The target was a DUF1330 domain-containing protein from Chloroflexota.

Target sequence: MLITPSHRIMIMYDIHPDKHEEYYQYVLGEFVPELQKMGLYMIYAWQVYGENQPERFVEFVCESATILKNALLSPEFQQAEERLKEYTLNYRRKVVIFKNRPQV

Starting binder: DLLERLARRMGAEAVEESGGKSLRIRLPISEAVRLVQESPGPSPEEVARAMRELERVAEVIARNYFRRLRELEERQ

Structure prediction before any mutation:
């Protein structure tokens, strides 16, 4: 049995306090469905509480590094990300690509 | 008691990161996406309001967690 590691995009931000409703309308109606069309599937949405202020942490996975790289370079993803930033503060993104081909 | 059961149902996890402890609570965003897109029921505004209410529940769970953590720190 072969288990393929997941490639991930992790997005972290605060929801803009004056745009909470607009944030949810965009994320639920457009952002998540648009990323799904690109092959990026949300597996978690976390609300994180710590010593600082709370933040939203969302994780998307995809089946291959090629899918991830093509999405990140696409104008569709870049436009979707810029719109998400309109409804958020302190926006950060982290990409994890797993390389499972060790040298022989 | 009740807050512990809610925390478990919401998938609350304690996480140790560089500088302190945090609590993360899972929000059902994938389920909300389906409600907005496939249901003839609630409006997007109603779904957004429901997500806001879940955030408030998560806040109570987190406040309780950090209150208990502080009580342990004061036991010296």
């Amino acid at each position: 049995m072969l288990i393929t590691p997941s490639h991930r995009i992790m997005i972290m931000y605060d929801i803009h306090p004056d745009k909470h409703e607009e944030y949810y309308q965009y994320v639920l109606g457009e952002f998540v469905p648009e990323l799904q069309k690109m092959g990026l599937y949300m597996i978690y949405a976390w609300q994180v509480y710590g010593e600082n202020q709370p933040e939203r942490f969302v994780e998307f996975v995809c089946e291959s590094a090629t899918i991830l790289k093509n999405a990140l370079l696409s104008p569709e993803f870049q436009q979707a990300e810029e719109r998400l930033k309109e409804y958020t503060l302190n926006y950060r993104r982290k990409v994890v690509i797993f390389k499972n081909r060790p040298q022989v | 008691d009740l807050l512990e059961r809610l925390a478990r149902r919401m998938g609350a996890e304690a996480v140790e990161e560089s500088g302190g402890k945090s609590l993360r609570i899972r929000l059902p965003i994938s389920e909300a996406v389906r409600l907005v897109q496939e249901s003839p029921g609630p409006s997007p505004e109603e779904v957004a309001r429901a997500m806001r209410e879940l955030e408030r529940v998560a806040e109570v769970i987190a406040r309780n967690y950090f209150r208990r953590l502080r009580e342990l720190e004061e036991r010296q």

All structures and binding effects described here were predicted from computer models, not measured.

## Candidate 1: L23M/R26Q/R52E

In the starting binder, the first incumbent, strand residue L23 made a backbone hydrogen bond with target Y49. Binder R26 lay against target W46, and helical R52 against target H20.

The changes were predicted to be harmless, and the incumbent stayed. M23 kept the backbone bond, while Q26 and E52 kept their old partners and added target Y44 and Y24, respectively. Neither arginine's charge seemed essential.

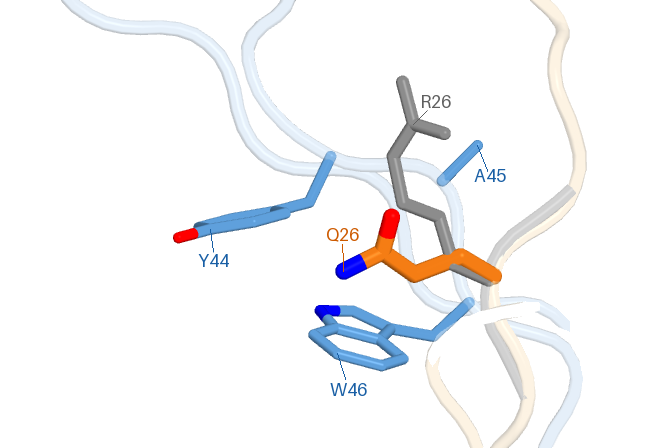
R26Q beside target Y44, A45 and W46, with the old side chain gray, the new one orange and target residues blue. Throughout, dashed lines are the polar contacts of just the one model drawn; the text goes by what most predictions agree on, which may be fewer bonds.

## Candidate 2: M51R/F66H

Both positions lay in the binder's third helix, where M51 rested on target Y24 and F66 on target Y49.

The modelled interaction became much weaker, and the candidate could not be placed reliably on the target. Both changes put polar groups where hydrophobic side chains had met tyrosine rings, so either might have been responsible.

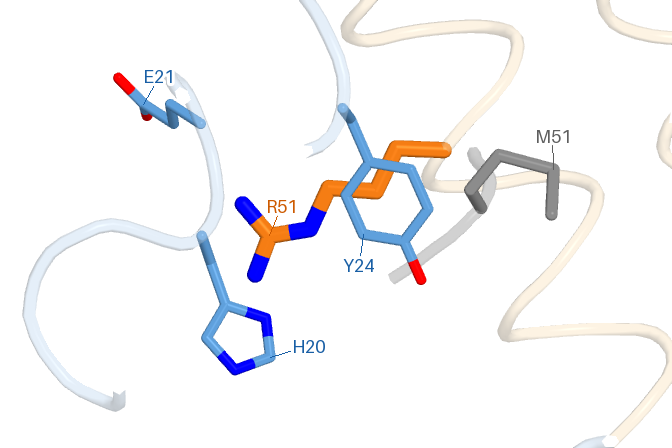
M51R near target H20, E21 and Y24.

## Candidate 3: S22R/R26N

Binder loop residue S22 only grazed target V48, Y49 and G50, while R26 leaned on target W46.

This pair was predicted to be helpful and became the incumbent. R22 reached target V48, and N26 kept the W46 contact while hydrogen bonding to the target A45 backbone. Binder S30 also gained a bond to the target M42 backbone. Asparagine's short amide may have suited the edge of the target strand, although its effect was not isolated.

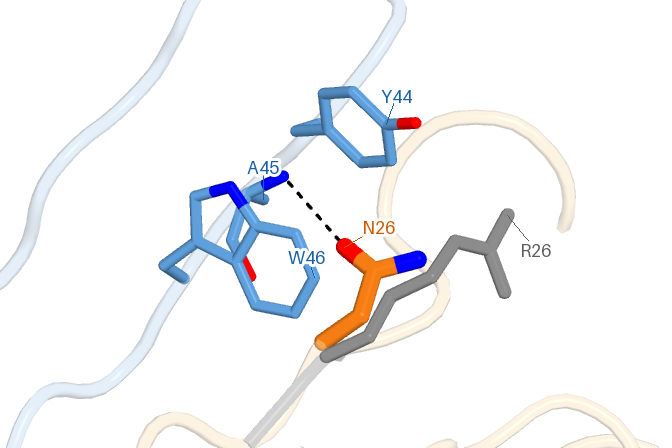
R26N with target Y44, A45 and W46.

## Candidate 4: P44V/V47A

In the binder's third helix, P44 had no persistent target contact and V47 now only brushed target L28.

The modelled interaction got stronger, and both changes were carried forward. V44 settled against target Q25 and G29, while A47 remained marginal. Binder A48 met target Y24, S30 traded its hydrogen bond for packing on target M42, and A32 and V36 left target L28. Valine's fit against the target helix, where glycine leaves room, was a plausible but unseparated source of the gain.

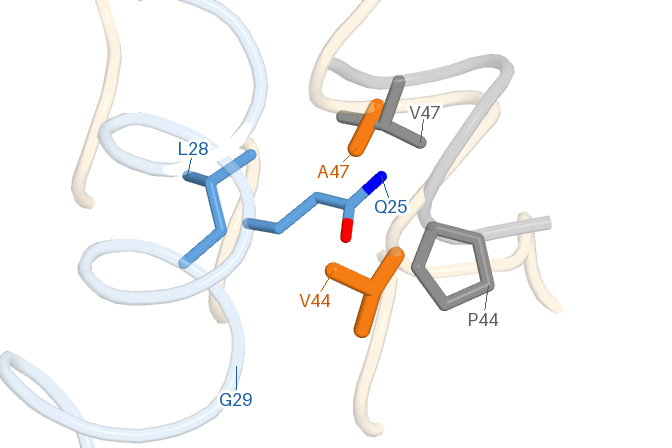
P44V/V47A beside target Q25, L28 and G29.

## Candidate 5: E13M/L27N/A62V

Binder E13 touched target W46, and A62 touched target Y49. Between the binder's second strand and second helix, L27 shared a backbone hydrogen bond with target A45 and packed against target Q47.

The combination was predicted to be harmful and was dropped. M13 and V62 kept their partners. N27 retained the backbone bond but packed on target A45 instead of Q47, and binder A58 and E59 lost contacts with target Y49. Asparagine may have been too short and polar, or valine may have shifted the helix.

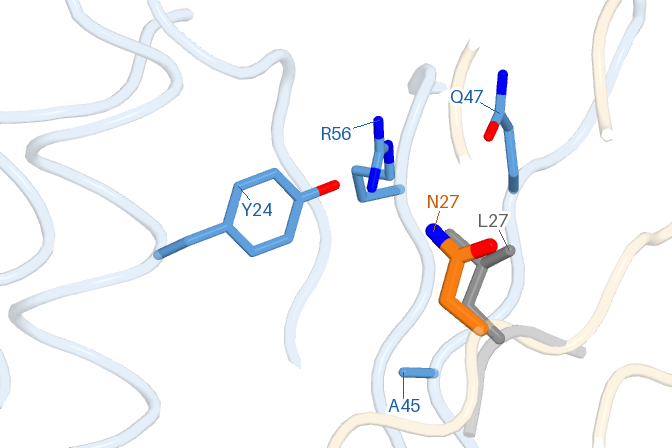
L27N among target Y24, A45, Q47 and R56.

## Candidate 6: R52W/E59F

Binder R52 lay against target H20 and Y24 and formed a salt bridge with target E21. Further along that helix, E59 made a backbone hydrogen bond to target Y49.

The modelled interaction was essentially unchanged, so the incumbent stood. W52 packed against target H20, E21 and Y24, and F59 added packing on Y49 to its bond. The extra aromatic surface may merely have offset the lost salt bridge.

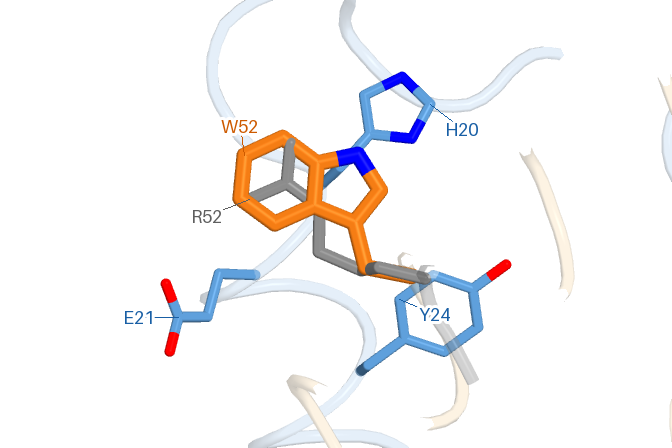
R52W beside target H20, E21 and Y24.

## Candidate 7: I25V/E45Q

Binder strand residue I25 paired its backbone with target Q47 and laid its side chain on target Y49. Helical E45 was only just within reach of target E21 and Q25.

These changes were predicted to be harmless but were not kept. Both new residues reproduced the old contacts. Valine, like isoleucine, is hydrophobic and β-branched, which probably preserved the strand, and removing a peripheral charge made no evident difference.

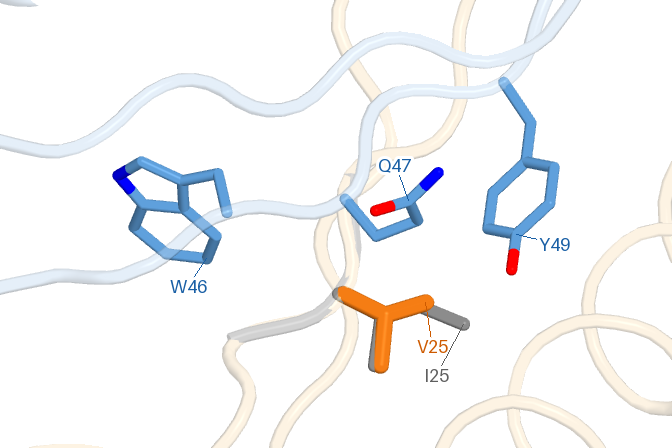
I25V with target W46, Q47 and Y49.

## Candidate 8: S30R/V33T

In the binder's second helix, S30 touched target M42, and V33 sat on a hydrophobic patch formed by target L28, V32 and P33.

The incumbent remained, as the modelled interaction hardly moved. R30 still touched target M42. T33 kept target V32 and P33 but lost L28, which binder I29 and A32 picked up. Threonine's valine-like shape and this help from its neighbors may have explained the tolerance.

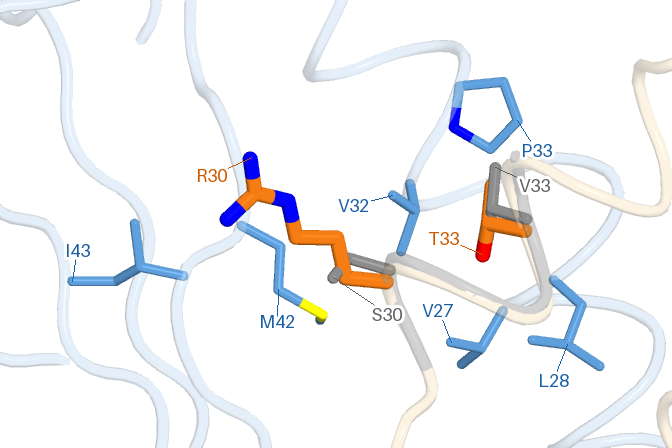
V33T/S30R near target L28, V32, P33 and M42.

## Candidate 9: E13D/R24E/R52M

On the binder's strands, E13 contacted target W46, and R24 contacted target W46 and V48. Binder R52 packed on target H20 and Y24 and paired its charge with target E21.

The set was predicted to be harmless and left the incumbent in place. D13 largely withdrew from target W46, but E24 kept both partners despite the reversed charge. M52 packed on target H20, E21 and Y24, while binder R49 took over the salt bridge. Packing seemed to matter more than charge at binder positions 24 and 52.

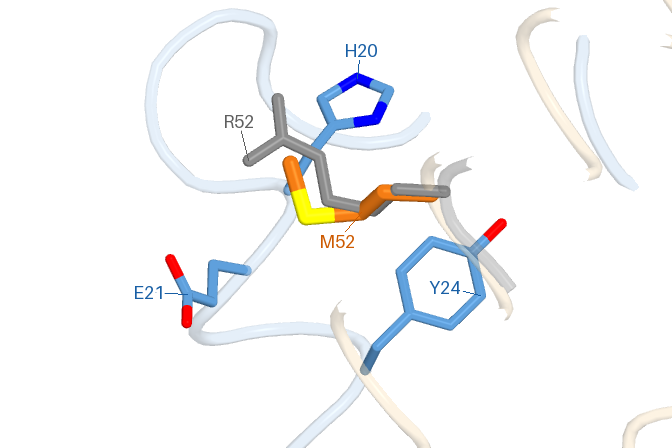
R52M against target H20, E21 and Y24.

## Candidate 10: I29V/E45D/F66D

Binder I29 nestled against target M42 and A45, E45 skimmed target E21 and Q25, and F66 covered target Y49 and G50.

No real change appeared in the modelled interaction, and the candidate was set aside. V29 kept its partners, D45 hydrogen bonded to target Q25, and binder Q37 to target Q36. D66 had no lasting contact. The new bonds may have compensated, but F66 looked dispensable, shifting suspicion for candidate 2 toward M51R.

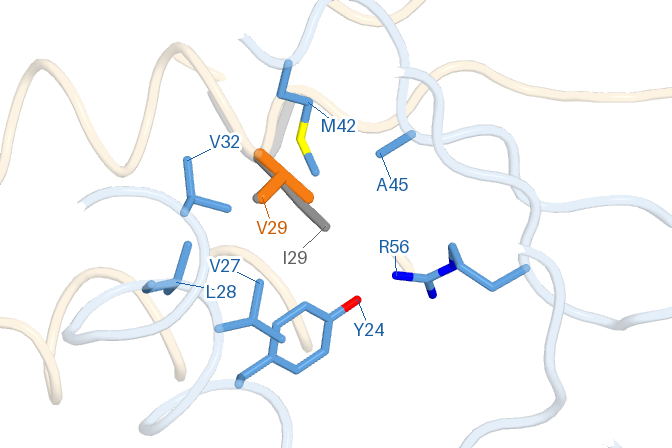
I29V among target V27, L28, M42 and A45.

## Candidate 11: E16P/L27M/E45R

Binder loop residue E16 had no regular target partner. L27 held the target A45 backbone and rested on target Q47, while E45 lay loosely near target E21 and Q25.

Together the changes were predicted to be helpful, making this the incumbent. The new residues' contacts matched the old and did not explain the gain. Elsewhere, binder I29, A32 and A48 gained target V27, L28 and Q25, respectively, while R22 and R24 lost packing on target V48 and E55 lost its salt bridge to target R56. Proline may have stiffened the loop, or arginine complemented the acidic target E21.

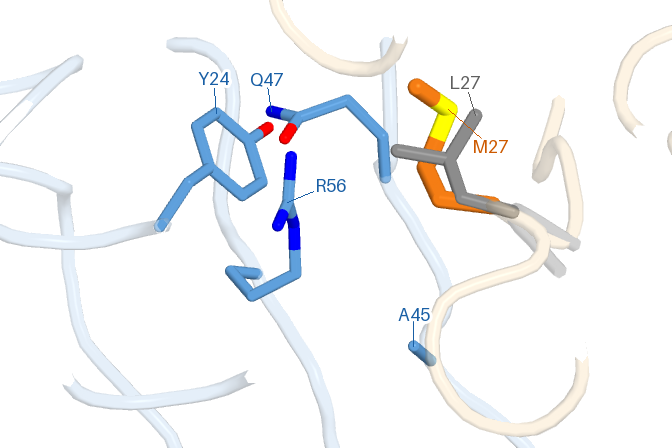
L27M with target Y24, A45, Q47 and R56.

## Candidate 12: L23P/I25V

Binder L23 and I25 made backbone hydrogen bonds with target Y49 and Q47, respectively, and I25 also packed on Y49.

The pair was predicted to be very harmful, leaving no dependable bound arrangement. Since I25V had been tolerated in candidate 7, L23P was the likelier cause. Proline lacks a backbone NH and restricts backbone angles, both poor traits for strand pairing.

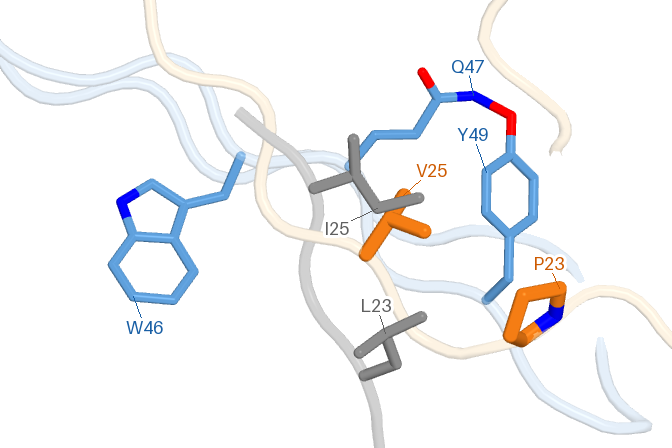
I25V/L23P near target W46, Q47 and Y49.

## Candidate 13: I25S/S30Y

Binder I25 bonded to the target Q47 backbone and leaned on target Y49, while S30 sat against target M42.

The modelled interaction weakened sharply, and the binder's position became uncertain. Serine would have removed hydrophobic bulk and favored the strand less. Position 30 had accepted a large arginine, making I25S more suspect, though a rigid tyrosine might also have fitted badly.

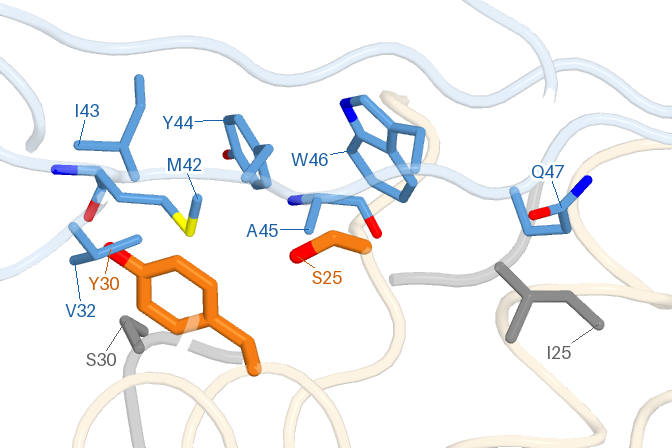
I25S/S30Y laid onto the incumbent's pose, with target M42, W46 and Q47.

## Candidate 14: V15P/Q37R/A58V

Binder V15 had only a glancing contact with target V48, as did Q37 with target P33 and Q36. In the third helix, A58 sat directly against target Y49.

The prediction was that these changes were strongly harmful, and no trustworthy complex emerged. Valine may have crowded the target tyrosine or proline distorted the binder loop, but the effects could not be separated.

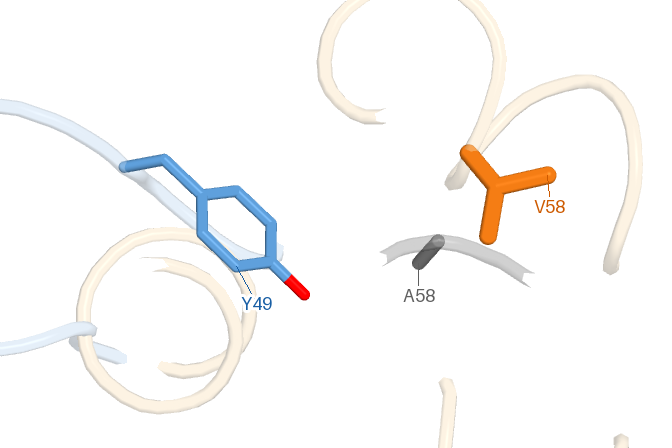
A58V laid onto the incumbent's pose beside target Y49.

## Candidate 15: L23A/R45Y

Binder L23 met target Y49 through its backbone, and R45 hovered at the edge of target E21 and Q25.

A far weaker modelled interaction followed, with no well-defined placement. Alanine can make the same backbone bond, so the old contacts offered little explanation. Leucine, like the tolerated methionine, may have supported the binder's own fold, though the tyrosine could not be excluded as a cause.

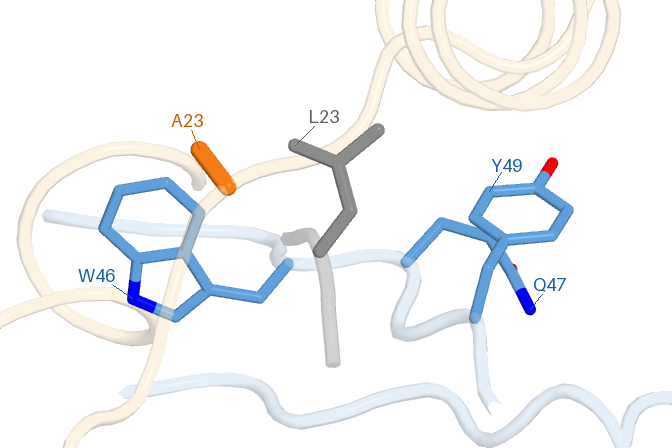
L23A laid onto the incumbent's pose near target W46, Q47 and Y49.

## Candidate 16: S30D/E59A

Binder S30 rested on target M42, while E59 by now scarcely reached target Y49.

Both changes together were predicted to be harmless, and the incumbent was retained. D30 and A59 kept similar contacts, and binder R49 formed a salt bridge with target E21. Having accepted quite different side chains, both positions appeared permissive.

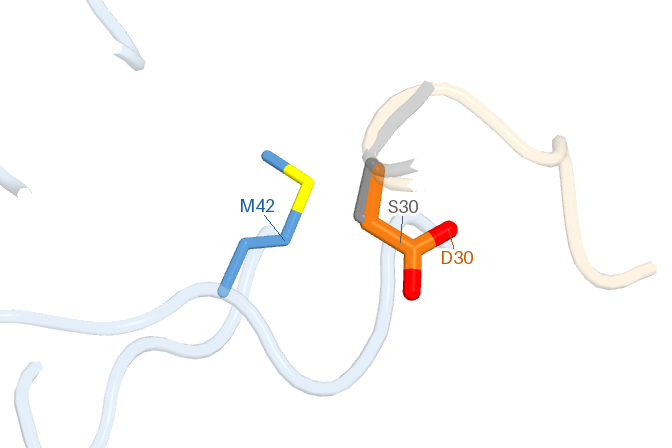
S30D beside target M42.

## Candidate 17: I25D/A58V

Binder I25 and A58 both packed on target Y49, with I25 also bonded to the target Q47 backbone.

The modelled interaction became much weaker, and no convincing binding mode was found. Aspartate would have put a charge at a hydrophobic contact, in a residue poorly suited to strands. A58V had also appeared in candidate 14, so both changes were suspect.

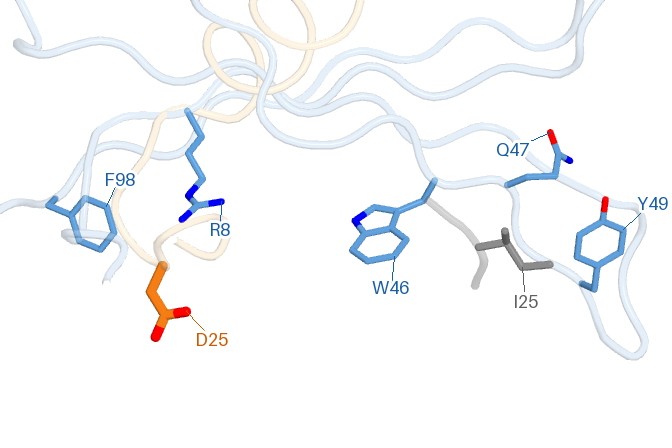
I25D laid onto the incumbent's pose, with target W46, Q47 and Y49.

## Candidate 18: R24Y/A58E

Binder R24 lay along target W46, and A58 faced target Y49.

This pair was predicted to be severely harmful, with the bound arrangement unresolved. Every candidate that enlarged A58 had fared badly, suggesting a tight space, though always alongside other changes. Position 24 had accepted flexible glutamate, but a tyrosine ring there might have crowded target W46.

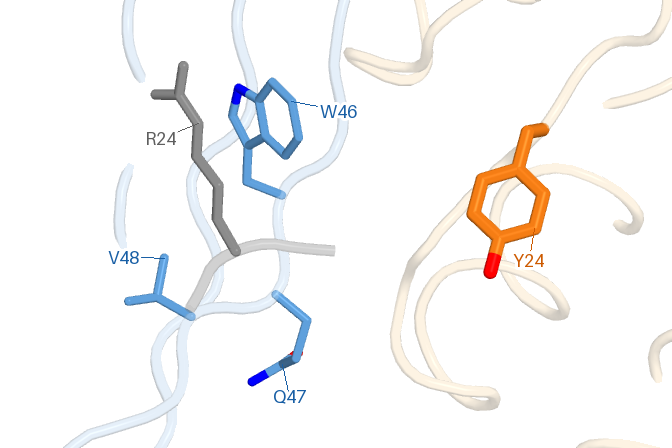
R24Y laid onto the incumbent's pose near target W46, Q47 and V48.

## Candidate 19: R22M/M27Y

Binder R22 lightly touched target V48, Y49 and G50. M27 hydrogen bonded to the target A45 backbone and packed against target Q47.

The modelled interaction stayed about level, and the incumbent held. M22 remained peripheral. Y27 preserved the old contacts, reached target R56 and hydrogen bonded to target Y49, but binder S30, A32 and A58 lost their packing on the target. Gains and losses may have cancelled.

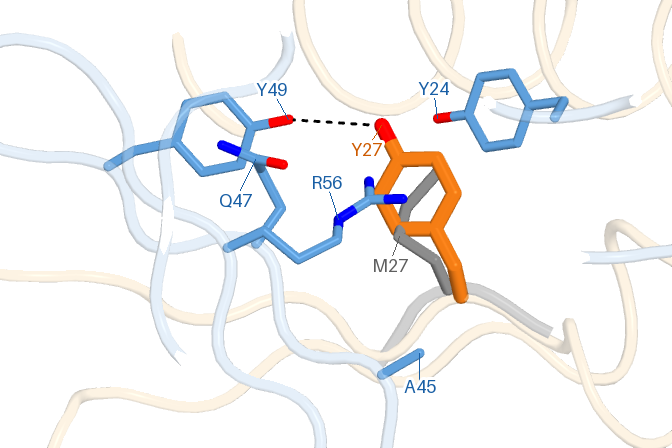
M27Y among target A45, Q47, Y49 and R56.

## What the target wants from a binder

The best design was candidate 11, which carried E16P/S22R/R26N/L27M/P44V/E45R/V47A. Its modelled interaction was far stronger than the starting binder's, and its interface was confidently predicted.

Final binder: DLLERLARRMGAEAVPESGGKRLRINMPISEAVRLVQESPGPSVREAARAMRELERVAEVIARNYFRRLRELEERQ

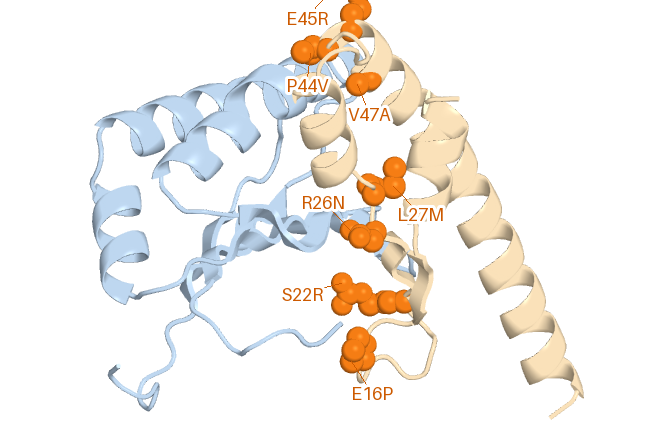
The whole final complex, with the target pale blue, the binder pale orange and side chains that differ from the start as orange spheres.

The predictions favored backbone pairing of binder positions 23, 25 and 27 with target Y49, Q47 and A45. Suitable side chains were leucine or methionine at 23, isoleucine or valine at 25, and methionine, leucine or tyrosine at 27. Asparagine at 26 added a bond to the target backbone.

Around this strand, the predictions favored hydrophobic packing: binder I29 on target V27, M42 and A45, V33 on target L28, V32 and P33, V44 on target Q25 and G29, and M51 on target Y24. Small alanines at binder 58 and 62 faced target Y49. Binder E55 hydrogen bonded to target H20 and Y24 but was never varied. Binder positions 30, 52 and 59 accepted diverse chemistry, and added aromatic contacts brought no clear predicted gain.

The changes to avoid, all inferred from combinations, were proline or alanine at binder 23, serine or aspartate at 25, arginine at 51, anything larger than alanine at 58 and, less certainly, asparagine at 27.